# Designing a minibinder against a polyketide cyclase/dehydrase

The target is a polyketide cyclase/dehydrase from Rhodobacterales.

Target sequence: MTHNIQATREIPATANDLWKTVSQMIGMETSCPGLIRESDVLDADGTQPRRSCVMRNGGALTERILLRDDATRTFIYAIDSHPMPAKIVVGTIRIDDLGDGKSQVSWAADMVLGPASADHFAGMVQGMYEGGLASLEAHHTT

Starting binder sequence: MKKKITKEELYNLFVEFLKDYTPEGITLDEEEIKDLFEFMWNVFKRANGFGDDGIPENTEEIIDFFKELLEIFLQ

Predicted complex (target, then binder):
Amino acid sequence: MTHNIQATREIPATANDLWKTVSQMIGMETSCPGLIRESDVLDADGTQPRRSCVMRNGGALTERILLRDDATRTFIYAIDSHPMPAKIVVGTIRIDDLGDGKSQVSWAADMVLGPASADHFAGMVQGMYEGGLASLEAHHTT
Amino acid sequence: MKKKITKEELYNLFVEFLKDYTPEGITLDEEEIKDLFEFMWNVFKRANGFGDDGIPENTEEIIDFFKELLEIFLQ
Repeated sequence: MTHNIQATREIPATANDLWKTVSQMIGMETSCPGLIRESDVLDADGTQPRRSCVMRNGGALTERILLRDDATRTFIYAIDSHPMPAKIVVGTIRIDDLGDGKSQVSWAADMVLGPASADHFAGMVQGMYEGGLASLEAHHTT
Repeated sequence: MKKKITKEELYNLFVEFLKDYTPEGITLDEEEIKDLFEFMWNVFKRANGFGDDGIPENTEEIIDFFKELLEIFLQ
């Protein structure tokens, strides 16, 4: 069953500065320290970039980078391996320039979930993305 | 202005892709194919901020995208 969620935040930072942080394959433990404990690049070839993350709750996951589009400041990734009861999770981060040194950052997930606990899992992801955007703002404003 | 692929054209492309890329022993029924396509369509809409306007015409990138998502969906 298909589910989607989206978190959105206005951040007082330029779209290019935010994009530089978001489009990196590593360093998420610095930009989102409240969520990510470790991150690393697993496969750096140019055709199928992958990375790993260890979350602060102990969960480990791997991700494939599906799109990094500088023109639209859009970053899309699929979660390859995770301990959660989901068949597939695709995350999308988009940064829109609001002018005057401000940007809107949206972080959406599209998911195919098993029938049990679908609303609970989607709610958990919503909270994680909201926290991640808050961390991203703190990273760029301190 | 660049030509954009429509949702219907993308669905037809996805169905043709499945004929060649579905692993042996895996059969998706028509409802599963439609559900998976709607999922992929939603992801494509996010890719460039387009709604139902269509997506950029780049067949190789579209096929690679389908392949990545299908492999993850079936694992």

All structures and binding effects described here are predicted by computation, and none has been measured.

## The binder's second and third helices

Binder Phe65 lies in helix 3, and its contacts are unknown because the starting design cannot be placed reliably on the target. What does p.Phe65Ala do?

Result: The substitution is computed to be favorable, and this mutant becomes the parent, the best design so far, on which the next mutant is built. The binder now takes a defined position, with Ala65 grazing target Leu66. So light a contact suggests that the benefit comes from removing an obstructive ring.

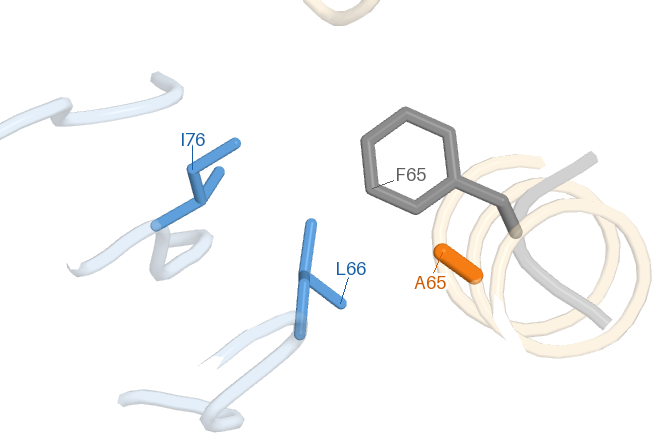
The site of p.Phe65Ala, with the old side chain in gray, the new one in orange, and target Leu66 and Ile76 in blue. Each close-up shows one of several predicted models, with close polar atoms joined by dashes; only those that persist from model to model count as bonds in the text.

Binder Arg46 in helix 2 forms a salt bridge with target Asp110, while Glu61 in helix 3 brushes target Leu67. What happens with p.Arg46Leu and p.Glu61Asp?

Result: The pair is strongly disfavored by the calculation, and the parent stays. The mutant has no dependable placement on the target. Leucine cannot replace arginine's charge pairing, a likely cause, although the shorter acid at position 61 may contribute.

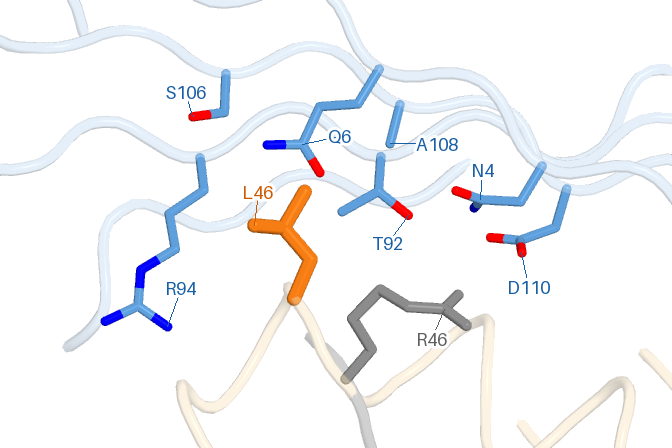
The site of p.Arg46Leu, with target residues including Gln6, Thr92 and Asp110.

Binder Arg46 pairs with target Asp110, and Ile72 in helix 3 rests against target Arg64. How does a mutant with p.Arg46Glu and p.Ile72Leu fare?

Result: It is computed to be unfavorable and is dropped. Again the binding position is uncertain. Glutamate would put a negative charge near target Asp110, plausibly turning attraction into repulsion, but the effect of leucine's different branching cannot be separated from this.

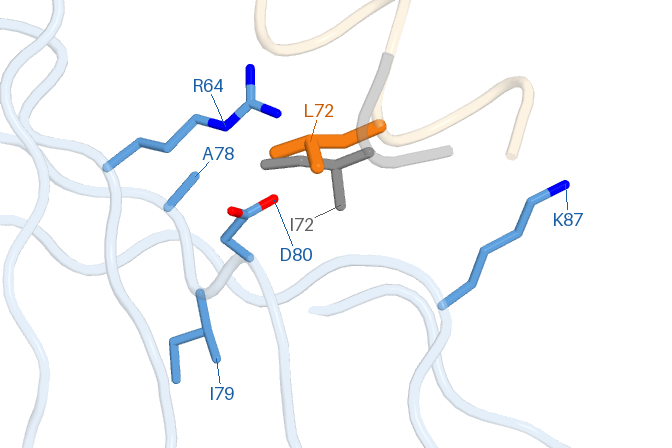
The site of p.Ile72Leu, with target Arg64, Ala78, Ile79, Asp80 and Lys87.

Binder Val15 in helix 1, Gly49 in the loop after helix 2, and Asp64 in helix 3 make no lasting contact with the target. What follows from p.Val15Leu, p.Gly49His and p.Asp64Tyr?

Result: The calculation favors this mutant, which becomes the parent. His49 lies against target Leu67 and Asp69, Tyr64 skims target Gln48, Pro49, Ile65 and Leu66, and Leu15 stays out of the interface. Binder Val43 now meets target Ile76, and binder Glu68 trades contact with target Gln48 for a salt bridge to target Arg50. The new rings probably widen the interface, though no single substitution can be credited.

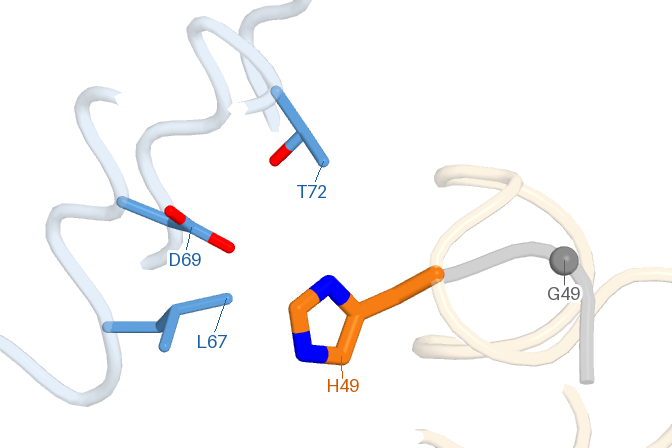
The site of p.Gly49His, with target Leu67, Asp69 and Thr72.

In binder helix 2, Met40 grazes target Leu66, and Arg46 contacts target Asn4 while pairing with Asp110. Binder Glu71 in helix 3 forms a salt bridge with target Arg64. What do p.Met40Gln, p.Arg46Glu and p.Glu71Ile do?

Result: They are computed to be unfavorable, so the parent is kept. Gln40 and Glu46 hold no stable contact, Ile71 only brushes target Arg64, and binder Glu68 loses its bridge to target Arg50. The loss of complementary charges on both helices is the likely explanation.

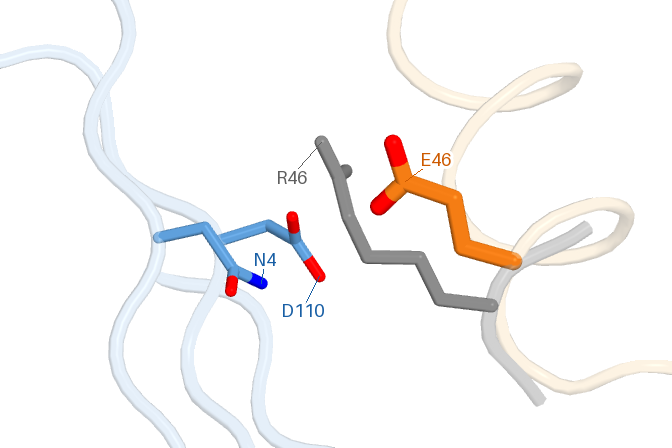
The site of p.Arg46Glu, with target Asn4 and Asp110.

## The strand surface around target Ile88

Binder Phe39 in helix 2 covers target Thr2, Ile88, Val90, Asp110, Met111 and Val112, while binder Ile72 contacts target Arg64 and Asp80. What is the effect of p.Phe39Tyr with p.Ile72Met?

Result: This mutant is disfavored by the calculation and set aside. Tyr39 hydrogen-bonds to the backbone of target Asp110 but leaves Thr2 and Met111. Met72 adds target Ala78, and binder Val43 loses target Ile76. The new hydrogen bond may not repay the disturbed packing, since a hydroxyl must give up water to enter an interface.

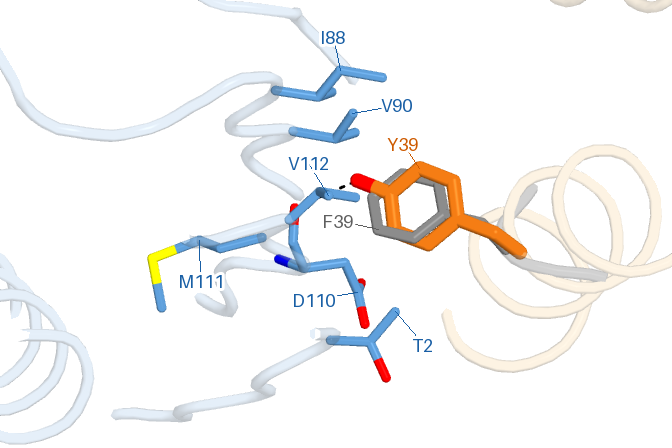
The site of p.Phe39Tyr, with target residues including Ile88, Val90 and Asp110.

Binder Leu36 in helix 2 just reaches target Ile88, and binder Ile72 still lies against target Arg64 and Asp80. How do p.Leu36Trp and p.Ile72Ala fare?

Result: The pair is computed to be unfavorable and is not kept. Trp36 meets target Ile88 more fully, but Ala72 retains only target Arg64. Binder Glu68 also loses its bridge to target Arg50 and its contact with Leu66. The losses along helix 3 seem to outweigh anything the tryptophan adds.

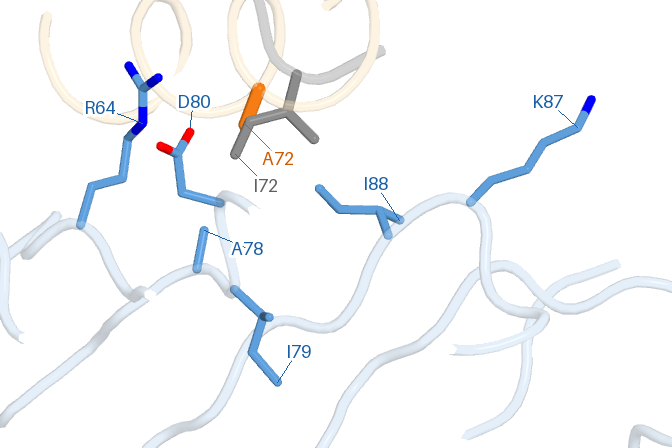
The site of p.Ile72Ala, with target residues including Arg64, Asp80 and Ile88.

Binder Phe39 spans the patch around target Ile88 and Asp110, and loop residue Asp52 has no regular partner. Binder Glu68 in helix 3 bridges to target Arg50 and Arg64 and touches Leu66. What comes of p.Phe39Val, p.Asp52Gly and p.Glu68Val?

Result: The set is favored by the calculation and carried forward. Val39 keeps target Ile88, Asp110 and Met111, Val68 sits against target Arg64 and Leu66 without salt bridges, and Gly52 remains free. Binder Asp35 now contacts target Met1 and Val112, hydrogen-bonding to the Met1 backbone. Binder Phe44, Arg46 and Glu61 lose target Ile76, Asn4 and Leu67, respectively. Smaller side chains may let the helices settle differently, compensating for the lost bridges.

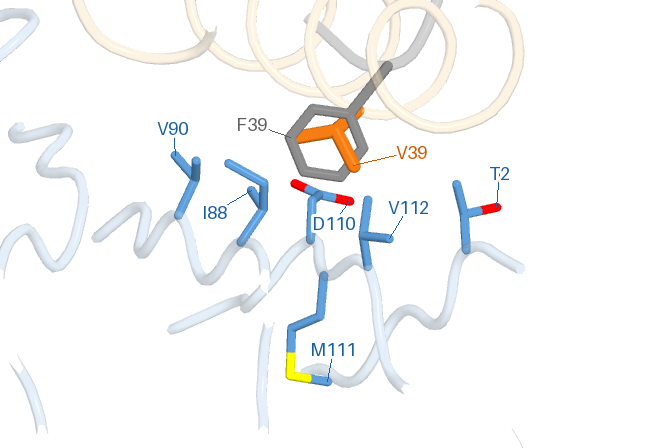
The site of p.Phe39Val, with target residues including Ile88, Asp110 and Met111.

In this parent, binder His49 contacts target Thr72 and Arg94 and hydrogen-bonds to Thr74 and Arg94. Binder Ile72 rests on target Asp80 and Ile88. What happens with p.His49Gln and p.Ile72Arg?

Result: The calculation disfavors them, leaving the parent unchanged. Arg72 keeps the old partners and adds hydrogen bonds to target His82 and the Ala86 backbone. However, Gln49 merely grazes target Arg94, and binder Gln75 loses its hydrogen bond to the backbone of target Asp80. Loosening the loop may cost more than the arginine gains.

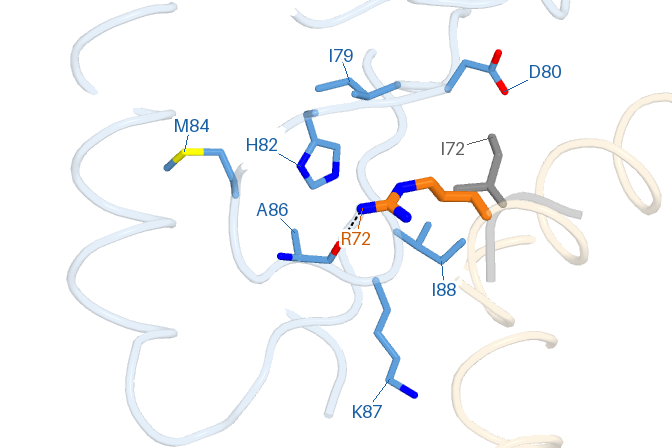
The site of p.Ile72Arg, with target residues including Asp80, His82 and Ala86.

Binder loop residue Asn48 has no persistent target contact, whereas Leu69 in helix 3 lies on target Ile88 and Val90. What do p.Asn48Ser and p.Leu69Asn do?

Result: Together they are computed to be favorable and give the new parent. Ser48 has no regular partner here, and Asn69 keeps only target Ile88, which binder Val39 releases. The backbone of binder Arg46 gains a hydrogen bond to target Arg94, and binder Glu61 regains target Leu67. The local contacts do not explain the gain, which may reflect a shift of the whole binder.

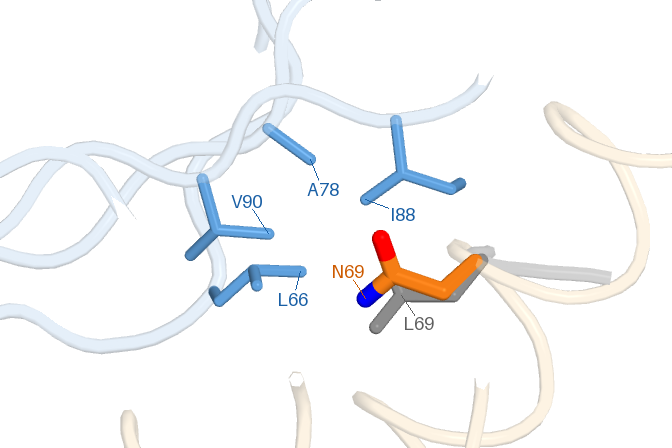
The site of p.Leu69Asn, with target Leu66, Ala78, Ile88 and Val90.

Binder Val39 contacts target Asp110 and Met111, and Phe73 in helix 3 lies against target Lys87 and Ile88. Binder Arg46 pairs with target Asp110, touches Thr92 and Ala108, and hydrogen-bonds to Gln6 and, through its own backbone, Arg94. What follows from p.Val39Ile, p.Arg46Asn and p.Phe73Pro?

Result: The mutant is computed to be strongly unfavorable and is discarded. No reliable binding position emerges. Asparagine lacks arginine's reach and charge, while proline removes an aromatic contact and tends to distort a helix. Either could be responsible, and the larger residue at position 39 may add to the cost.

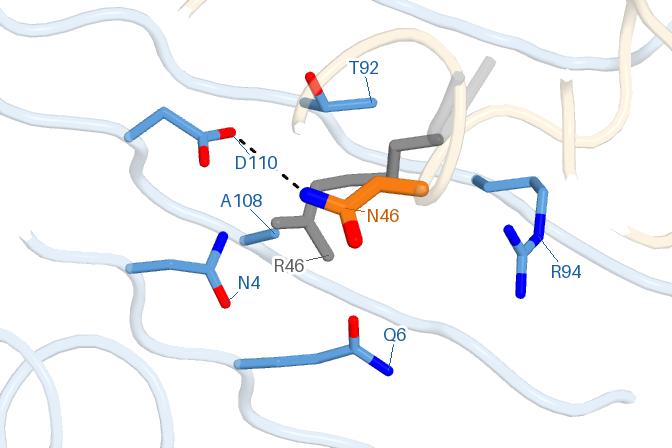
The site of p.Arg46Asn, with target residues including Gln6, Arg94 and Asp110.

## The periphery and the patch at target Asp110

The binder's own Met1 makes no lasting contact, and its Glu61 lies against target Leu67. How do p.Met1Gly and p.Glu61Leu fare?

Result: They are favored by the calculation and enter the parent. Gly1 stays unengaged, and Leu61 contacts the same target Leu67. A nonpolar side chain probably suits this leucine better than an acid does, although the two substitutions are not tested apart.

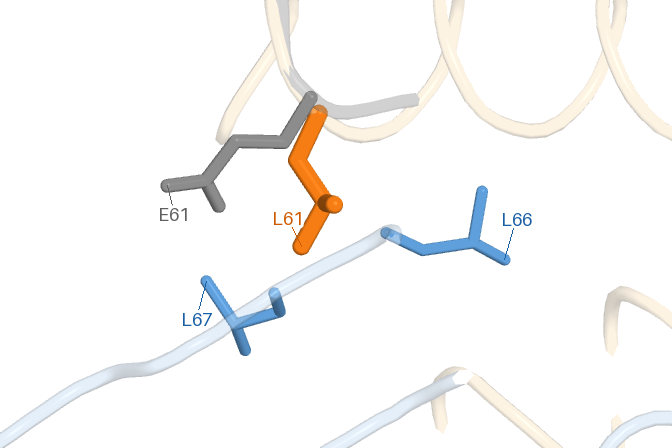
The site of p.Glu61Leu, with target Leu66 and Leu67.

Binder Asp20 in helix 1, Asn58 in a loop and Ile63 in helix 3 all lack consistent target partners. What is the effect of p.Asp20Ser, p.Asn58Pro and p.Ile63Leu?

Result: The combination is computed to be unfavorable, and the parent stands. None of the new residues engages the target, and binder Arg46 loses its packing against target Asp110. The contacts explain little here, so the cost may lie in the binder's own fold.

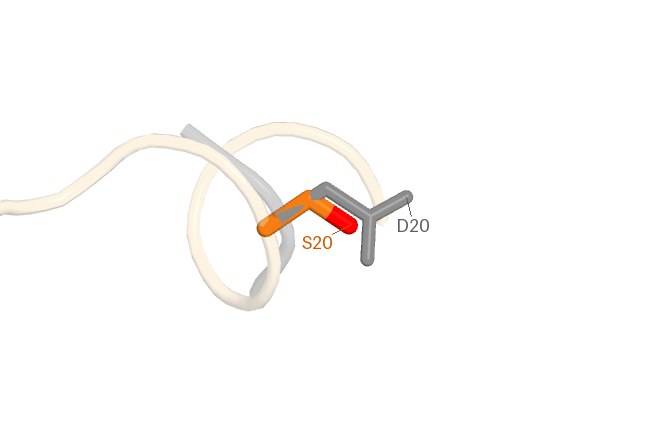
The site of p.Asp20Ser, with no target residue near enough to show.

Binder Asn42 in helix 2 rests against target Asp110. What does p.Asn42Ser do alone?

Result: It is computed to be about neutral and is not adopted. Ser42 keeps the contact and adds a hydrogen bond to target Asp110. Binder Val39 gains target Val112, while binder Arg46 loses its packing against Asp110. These changes appear to cancel.

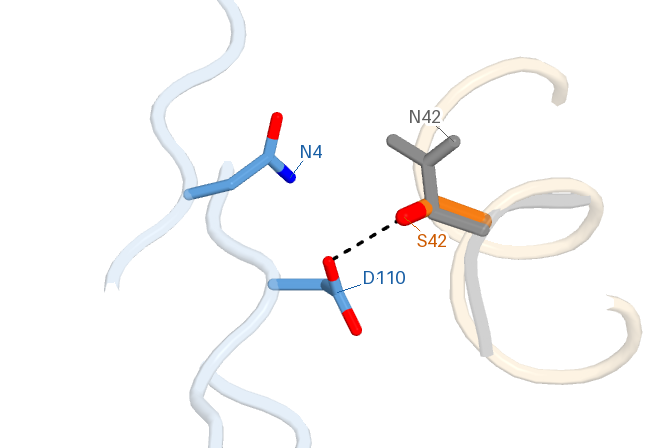
The site of p.Asn42Ser, with target Asn4 and Asp110.

Binder Asn42 touches target Asp110, while loop residue Gly51 has no stable partner. What if p.Asn42Ser is combined with p.Gly51Pro?

Result: The calculation shows little preference, so the parent remains. Ser42 hydrogen-bonds to target Asn4 and Asp110, Pro51 stays free, and binder Val39 and Arg46 change as in the previous mutant. The added hydrogen bonds may simply replace bonds to water.

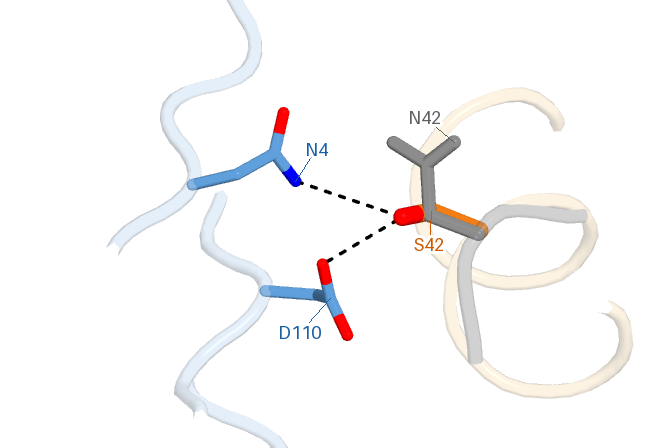
The site of p.Asn42Ser in the double mutant, with target Asn4 and Asp110.

Binder Gly51 sits outside the contact surface. What does p.Gly51Pro do by itself?

Result: The computed effect is roughly nil, and the parent is retained. Pro51 does not engage the target either, and the loop apparently tolerates a stiffer residue here.

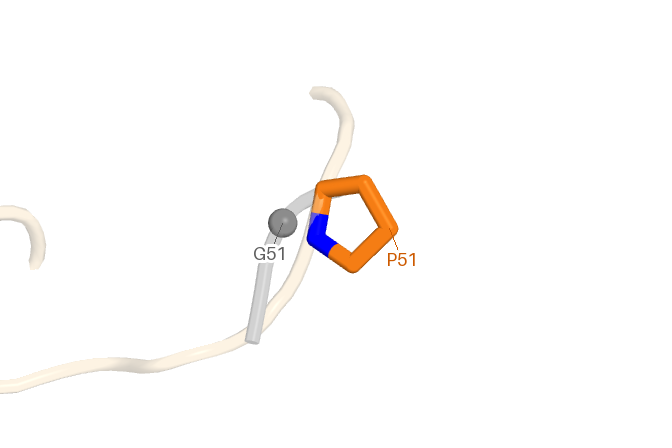
The site of p.Gly51Pro, with no target residue close enough to appear.

## The whole interface

The best design overall is the mutant that adds p.Met1Gly and p.Glu61Leu. It also inherits p.Val15Leu, p.Phe39Val, p.Asn48Ser, p.Gly49His, p.Asp52Gly, p.Asp64Tyr, p.Phe65Ala, p.Glu68Val and p.Leu69Asn. The calculation strongly favors it over the start and predicts its interface with confidence.

Final binder sequence: GKKKITKEELYNLFLEFLKDYTPEGITLDEEEIKDLFEVMWNVFKRASHFGGDGIPENTELIIYAFKVNLEIFLQ

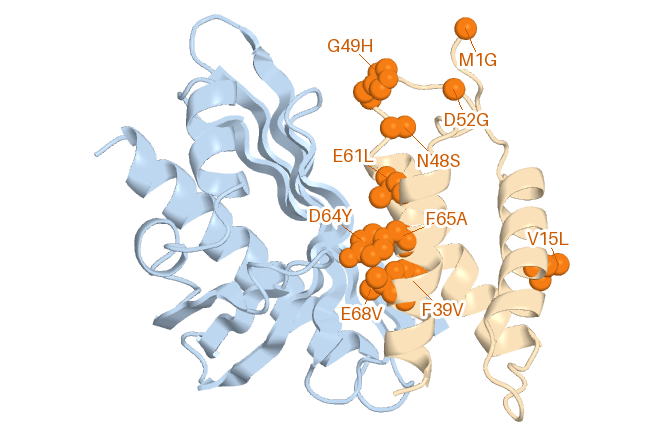
The final complex, with the target in pale blue, the binder in pale orange, and side chains that differ from the start as orange spheres.

The predictions favor two helices laid against the target's strands. On helix 2, they favor a long, positive side chain at position 46, where arginine pairs with target Asp110 and hydrogen-bonds to Gln6. Compact valines at 39 and 43 fit nearby, Leu36 meets target Ile88, and Asp35 holds the backbone of target Met1. In the loop, His49 offers a polar ring to target Thr72, and the Ser48 backbone bonds to target Arg94.

On helix 3, the favored designs place the largely nonpolar Leu61, Tyr64 and Val68 around target Leu66 and Leu67, with a small residue at 65. Polar Asn69 and hydrophobic Ile72 and Phe73 gather at target Ile88. Acidic Glu71 pairs with target Arg64, and Gln75, just past the helix, hydrogen-bonds to target Asp80.

The predictions argue against a bulky ring at binder position 65. They also disfavor every mutant that replaces binder Arg46, Glu71 or Ile72, or puts proline at 73, though those substitutions always come with others. An extra hydrogen bond alone is no assurance of better predicted binding.